The target was the integrase SAM-like N-terminal domain-containing protein from Iocasia fonsfrigidae.

Target sequence: MWFMTVFKEKMIQDMKLRNFSSRTQVCYLRHIEHFENFFDSDADSLNSDHIREFLAHAIDVRNLSTGYVNQAYSALRFFFESTLDQHWDIKYIPKVKKQKKLPVILSKKEIQAIFDRVNNLKHKGY

Starting minibinder sequence: SLSAREIYFALRIMGRFEELGIFLSDEDIDRLAKFVEEAGVDDINFKNQEEEYEEVNRLFEEFMEEYRAAKAAQ

Predicted complex (target, then binder):
Amino acid sequence: MWFMTVFKEKMIQDMKLRNFSSRTQVCYLRHIEHFENFFDSDADSLNSDHIREFLAHAIDVRNLSTGYVNQAYSALRFFFESTLDQHWDIKYIPKVKKQKKLPVILSKKEIQAIFDRVNNLKHKGY
Amino acid sequence: SLSAREIYFALRIMGRFEELGIFLSDEDIDRLAKFVEEAGVDDINFKNQEEEYEEVNRLFEEFMEEYRAAKAAQ
Repeated sequence: MWFMTVFKEKMIQDMKLRNFSSRTQVCYLRHIEHFENFFDSDADSLNSDHIREFLAHAIDVRNLSTGYVNQAYSALRFFFESTLDQHWDIKYIPKVKKQKKLPVILSKKEIQAIFDRVNNLKHKGY
Repeated sequence: SLSAREIYFALRIMGRFEELGIFLSDEDIDRLAKFVEEAGVDDINFKNQEEEYEEVNRLFEEFMEEYRAAKAAQ
């Protein structure tokens, strides 16, 4: 391919200014390319509705890991906010939280209830 | 850190792996970045897209051999 679009070149410059590793730069750009391929369009022509659809598909249809999806989220947010200088509405495009971590939210009583349901033995240590 | 052209080549090689159903790990991406940096793609004056595609394909085949060797050693 003869090309790297002007916006992807700017994205590289923006990432370098923030001292992103080469791996992070390659990974972020690969996520942008997956996004472009999903809609068969350049990313700078797409909007927040497309972002929601892409991320929802990764979760609901492809069942990709939370880590992978959140990396895609980070790459898209960086591109749209830093490179395209567009507002990112976090309420409209929330981060994916596939698994609730028990220790931060659950009370001792809630943890005990889960413990009682899983096993009848006292050796259910974490 | 990789130049824009080096990143472009890394992305095209990753795409070729993904067409085969292979998704590179973070460690493999680090190896790919170093491989592309050492390949000297910034020193090449491509006349057209066909020459660029041919070099991408050549580098993909070379890196695939390194990838297989690295996986066999694991």

All structures and binding outcomes here were predicted by computer, and none was measured.

## Variant 1: position 48

The sequence with asparagine 48 swapped to serine was predicted to bind the target more tightly. In this binder loop, Asn48 had made no stable contact, and Ser48 only grazed target Trp2. Binder Ile7 also gained packing against target Met4, so the benefit may have been indirect. This variant became the parent.

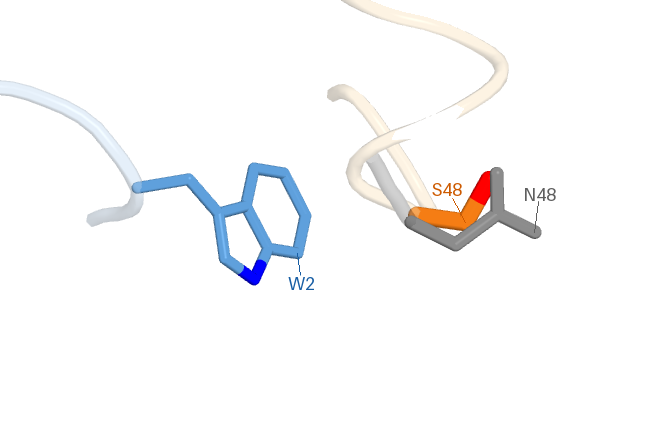
Asparagine 48 to serine near target Trp2, with the old binder overlaid on the new pose, the old side chain gray, the new one orange and target residues blue. In every panel, a dashed line is a polar contact in that particular model; only those that persist from model to model count as bonds in the text.

## Variant 2: positions 2 and 5

Against the parent, the variant with leucine 2 to methionine and arginine 5 to glutamate lost heavily on predicted affinity. Binder Leu2 had rested against target Ser22 and made backbone hydrogen bonds to target Lys16 and Ser22. Arg5, in the binder's first helix, had no lasting contact. The variant could not be placed reliably, leaving the swaps' separate effects unknown. Neither was kept.

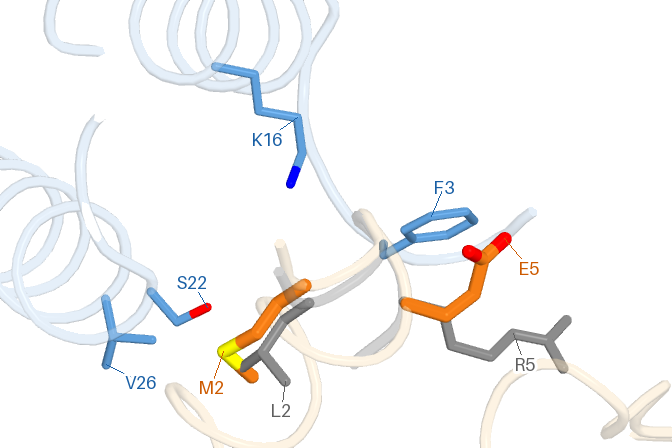
Leucine 2 to methionine and arginine 5 to glutamate, overlaid on the parent's pose near target Phe3, Lys16, Ser22 and Val26.

## Variant 3: positions 30 and 46

Swapping aspartate 30 to glutamate and phenylalanine 46 to proline seemed to hurt predicted binding badly. In the binder's second helix, Glu30 preserved the aspartate's packing and salt bridge with target Arg23. In the loop, Pro46 lay against target Trp2, which the phenylalanine had only brushed, and formed a backbone hydrogen bond with target Met1. However, binder Ile7 lost target Met4, and binder Gln49 lost target Trp2. Those losses may have outweighed the gains, though neither swap was isolated. Both were dropped.

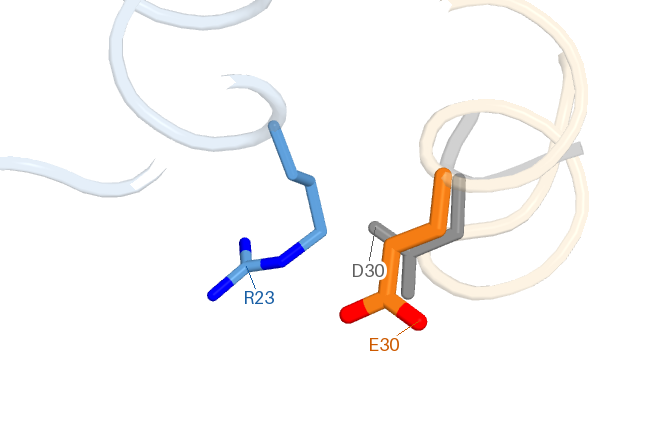
Aspartate 30 to glutamate beside target Arg23.

## Variant 4: positions 2 and 67

The sequence containing leucine 2 to tyrosine and tyrosine 67 to glutamate was predicted to bind far more loosely. The first swap put a bulky ring where the leucine had met target Ser22. The second put a charge in the binder's third helix, at a site with no stable target contact. No dependable pose emerged to distinguish crowding at the interface from a disturbed fold. The parent stayed.

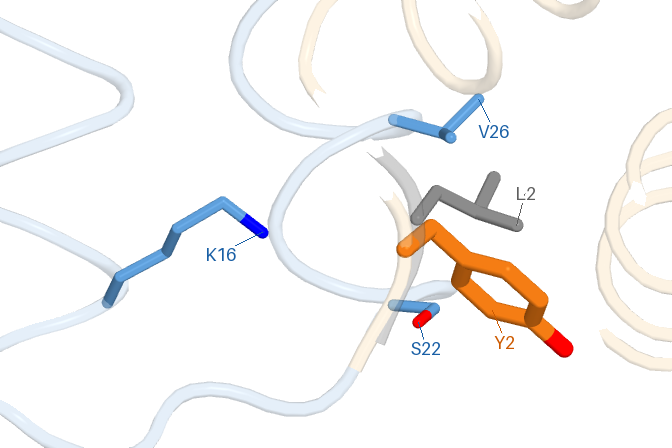
Leucine 2 to tyrosine, overlaid on the parent's pose near target Lys16, Ser22 and Val26.

## Variant 5: position 49

The glutamine 49 to glutamate variant fell far behind the parent on predicted affinity. Gln49, in the binder's third helix, had leaned against target Trp2, and the variant's placement was uncertain. Since the two side chains are nearly the same shape, the likely problem was a negative charge replacing a neutral amide beside the ring. The swap was discarded.

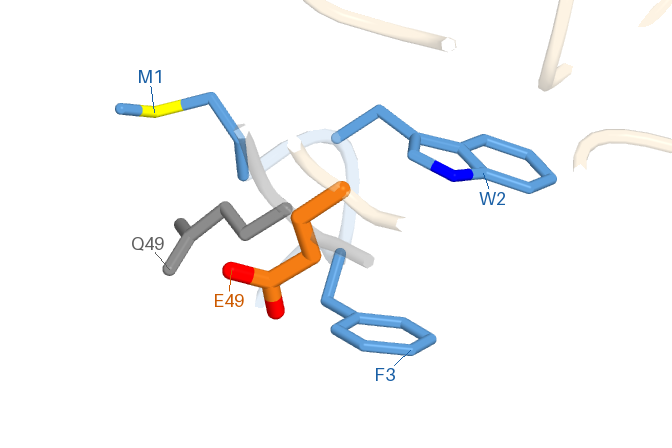
Glutamine 49 to glutamate near target Met1, Trp2 and Phe3.

## Variant 6: position 74

Glutamine 74 to asparagine appeared to help predicted binding. This was the binder's last residue, and neither amide held a stable contact with the target. Elsewhere, binder Tyr8 gained packing against target Met1, but the contacts did not explain how so distant a swap helped. The variant became the parent, carrying Ser48 and Asn74.

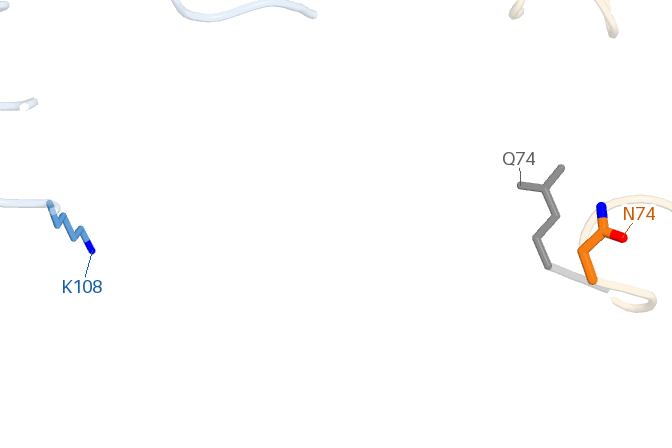
Glutamine 74 to asparagine, shown with target Lys108.

## Variant 7: position 48

With serine 48 swapped back to asparagine, the sequence was predicted to bind much more loosely. Both residues made only glancing contact with target Trp2, so the contacts did not account for the drop. The result agreed with the first variant in favoring serine in this loop, and Ser48 stayed.

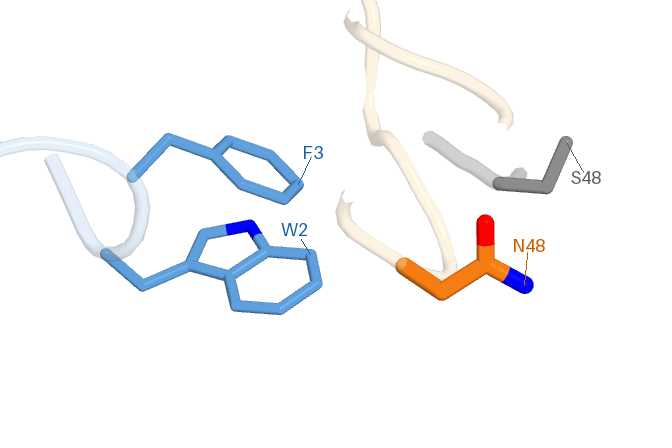
Serine 48 to asparagine near target Trp2 and Phe3.

## Variant 8: position 49

Against the current parent, glutamine 49 to glutamate lost by a wide margin on predicted affinity. This time Glu49 still lay against target Trp2, while binder Tyr8 lost its contact with target Met1. Touching the tryptophan was apparently not enough, and the repeated loss suggested that the site tolerated negative charge poorly. Gln49 was retained.

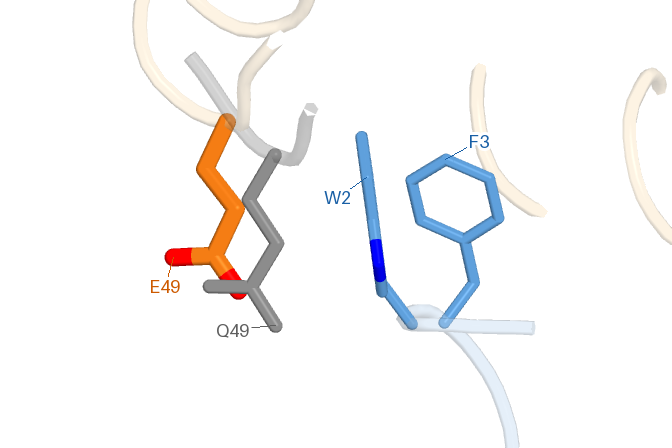
Glutamine 49 to glutamate beside target Trp2 and Phe3.

## Variant 9: position 2

Leucine 2 to lysine seemed to weaken predicted binding. Binder Lys2 kept the backbone hydrogen bond to target Lys16 but lost both the hydrogen bond and the packing with target Ser22. Binder Ser1 lost its bond to target Lys16, and binder Leu11 and Ile29 came away from target Val26. New packing by binder Ile7 against target Ser22 and Val26, and by binder Glu18 against target Arg30, did not compensate. A positive side chain near the target's lysine was plausibly a poorer fit than a nonpolar one. Leu2 stayed.

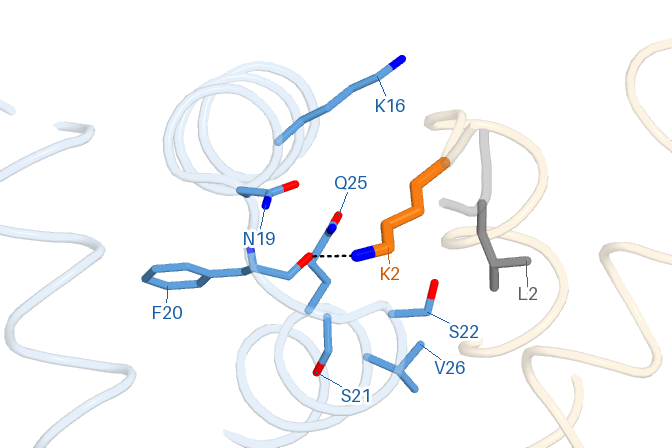
Leucine 2 to lysine near target Lys16, Ser22, Gln25 and Val26.

## Variant 10: position 14

The sequence containing methionine 14 to arginine was expected to bind far more loosely. Met14, in the binder's first helix, had nestled against target Val26 and Arg30. The variant had no trustworthy pose, but arginine would have brought a positive charge beside the target's own arginine and onto a nonpolar contact. That mismatch was a likely cause, and the swap was dropped.

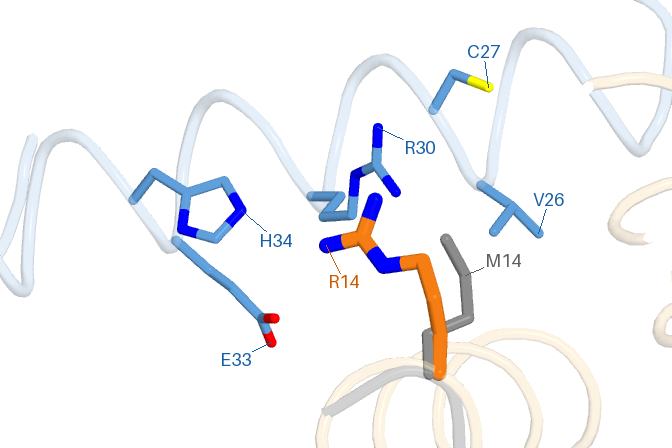
Methionine 14 to arginine, overlaid on the parent's pose near target Val26, Cys27, Arg30, Glu33 and His34.

## Variant 11: position 8

The tyrosine 8 to leucine variant trailed the parent badly on predicted affinity. From the binder's first helix, Tyr8 had covered target Met1 and Met4, whereas Leu8 reached only Met4. Binder Ala4 gained contact with target Ile12, and binder Leu11 lost target Val26. The helix may have settled differently, but a nonpolar side chain alone was evidently insufficient here. The parent was unchanged.

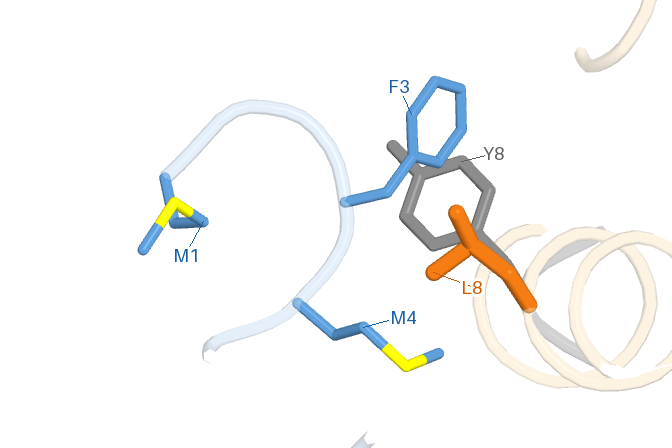
Tyrosine 8 to leucine near target Met1, Phe3 and Met4.

## Variant 12: position 29

Isoleucine 29 to glutamine appeared to harm predicted binding severely. Ile29, in the binder's second helix, had fitted against target Arg23, Val26 and Cys27, and Gln29 retained only Arg23. Binder Ile7 picked up target Val26, and binder Asp26 gained a backbone hydrogen bond to target Arg23, without rescuing the variant. A polar amide probably suited this largely nonpolar patch less well than a branched hydrocarbon. Ile29 was kept.

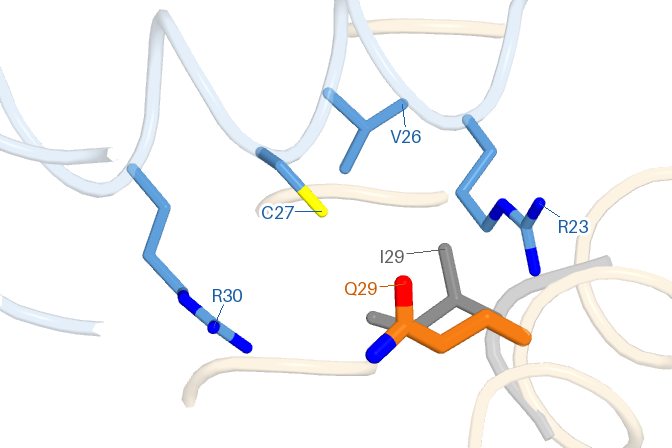
Isoleucine 29 to glutamine near target Arg23, Val26, Cys27 and Arg30.

## Variant 13: position 8

The sequence with tyrosine 8 to threonine was predicted to bind more loosely. Like the leucine, binder Thr8 kept target Met4 and lost target Met1, while binder Leu11 now also reached Met4. The drop was smaller than with leucine, so greater size and hydrophobicity did not seem to be what this position rewarded. The swap was not kept.

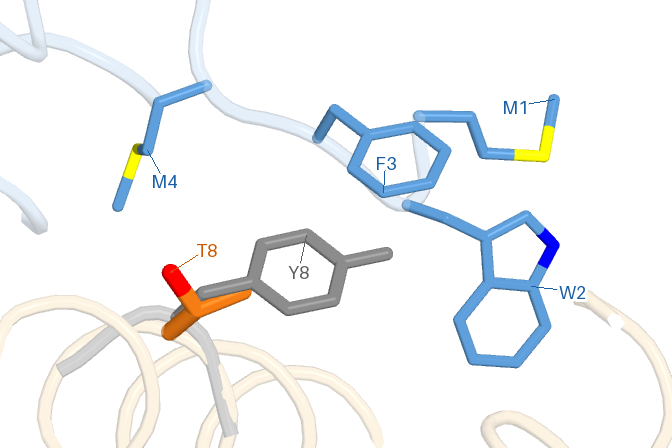
Tyrosine 8 to threonine near target Met1, Trp2, Phe3 and Met4.

## Variant 14: positions 2 and 49

Against the parent, leucine 2 to methionine with glutamine 49 to asparagine lost heavily on predicted affinity. Binder Met2 kept the packing against target Ser22 and the backbone bond to target Lys16, but not the bond to Ser22. The shorter Asn49 lost target Trp2 and only skimmed target Met1, which binder Tyr8 no longer contacted. Either weakened site could have been responsible, and both swaps were discarded.

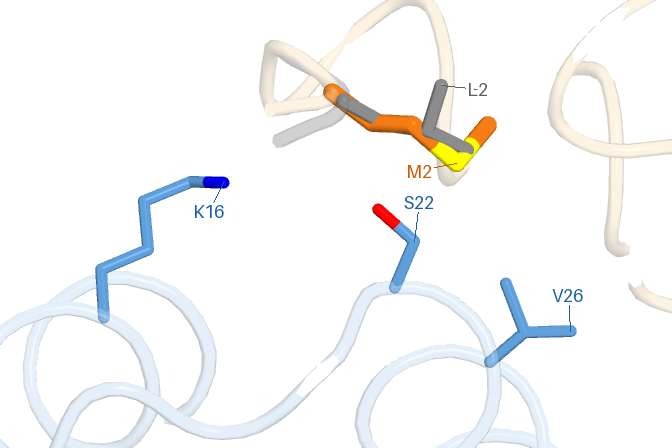
Leucine 2 to methionine near target Lys16, Ser22 and Val26.

## Variant 15: positions 8 and 15

Tyrosine 8 to asparagine together with glycine 15 to leucine seemed to help predicted binding. Binder Asn8 lay against target Phe3 and Met4, where the tyrosine had met Met1 and Met4. Gly15 had made no stable contact, but Leu15 reached from the first helix to pack against target Glu33. Binder Ala4 gained target Ile12 and binder Ile7 gained target Ser22 and Val26, while binder Leu11 and Ile29 lost Val26.

Leucine adds contact surface and favors a helix more than glycine does, and asparagine may have fitted better beside target Phe3. Neither swap was tested alone, so the credit belonged to the pair. This variant became the parent.

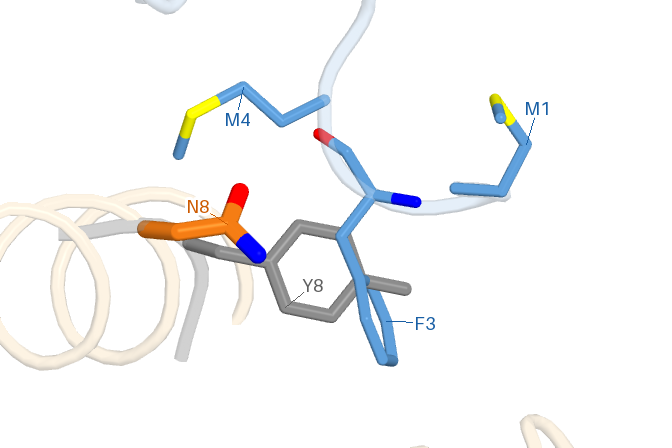
Tyrosine 8 to asparagine near target Met1, Phe3 and Met4.

## Variant 16: position 54

The sequence containing glutamate 54 to arginine was predicted to bind about as tightly as the parent. Neither residue at this site in the binder's third helix held a stable target contact, which probably explained why reversing the charge mattered so little. The parent was retained.

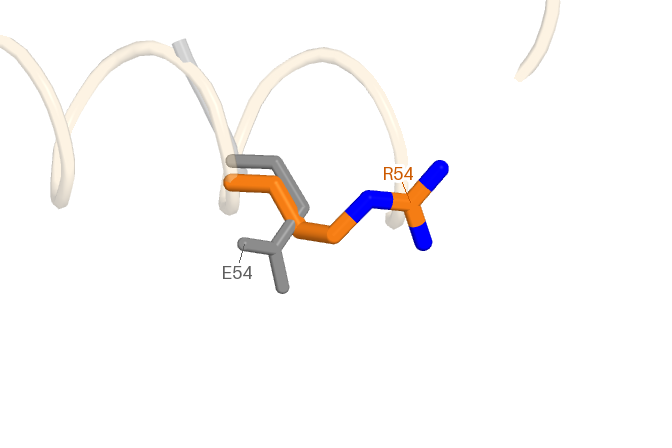
Glutamate 54 to arginine, with no target residue close enough to be drawn.

## The best design and the target's preferences

Variant 15 was the best overall, with a confidently modelled interface and far better predicted binding than the start. It carried asparagine 48 to serine, glutamine 74 to asparagine, tyrosine 8 to asparagine and glycine 15 to leucine.

Final sequence: SLSAREINFALRIMLRFEELGIFLSDEDIDRLAKFVEEAGVDDINFKSQEEEYEEVNRLFEEFMEEYRAAKAAN

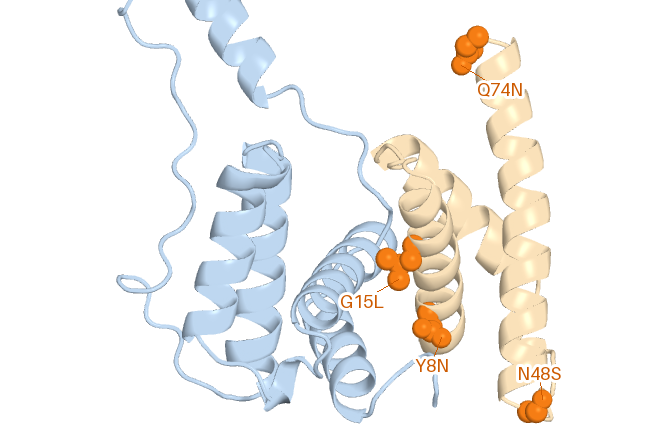
The whole final complex, with the target pale blue, the binder pale orange and the side chains that differ from the start as orange spheres.

The predictions favored nonpolar binder side chains along the target helix running from Ser22 to His34. Binder Ile7, Ala10, Leu11, Met14 and Leu15 covered that face, with Ile29 against target Arg23. Binder Leu2 rested at target Ser22 and hydrogen-bonded through its backbone to target Lys16 and Ser22.

Complementary charges accompanied this packing. Binder Asp26 and Asp30 paired with target Arg23, binder Glu18 with target Arg30, and binder Arg12 with target Glu33, although none of these pairs was tested in isolation.

Near the target's N-terminus, the predictions favored neutral Gln49 on the binder against target Trp2, with serine at binder position 48. Binder Asn8, favored in combination with Leu15, joined binder Glu52 and Tyr53 around target Phe3. Asn74 was also preferred, for reasons the contacts did not reveal.

The swaps to avoid on the binder, by these predictions, were a positive charge at 2 or 14, a negative charge at 49, polar glutamine at 29, asparagine at 48, and leucine or threonine as a lone replacement for Tyr8.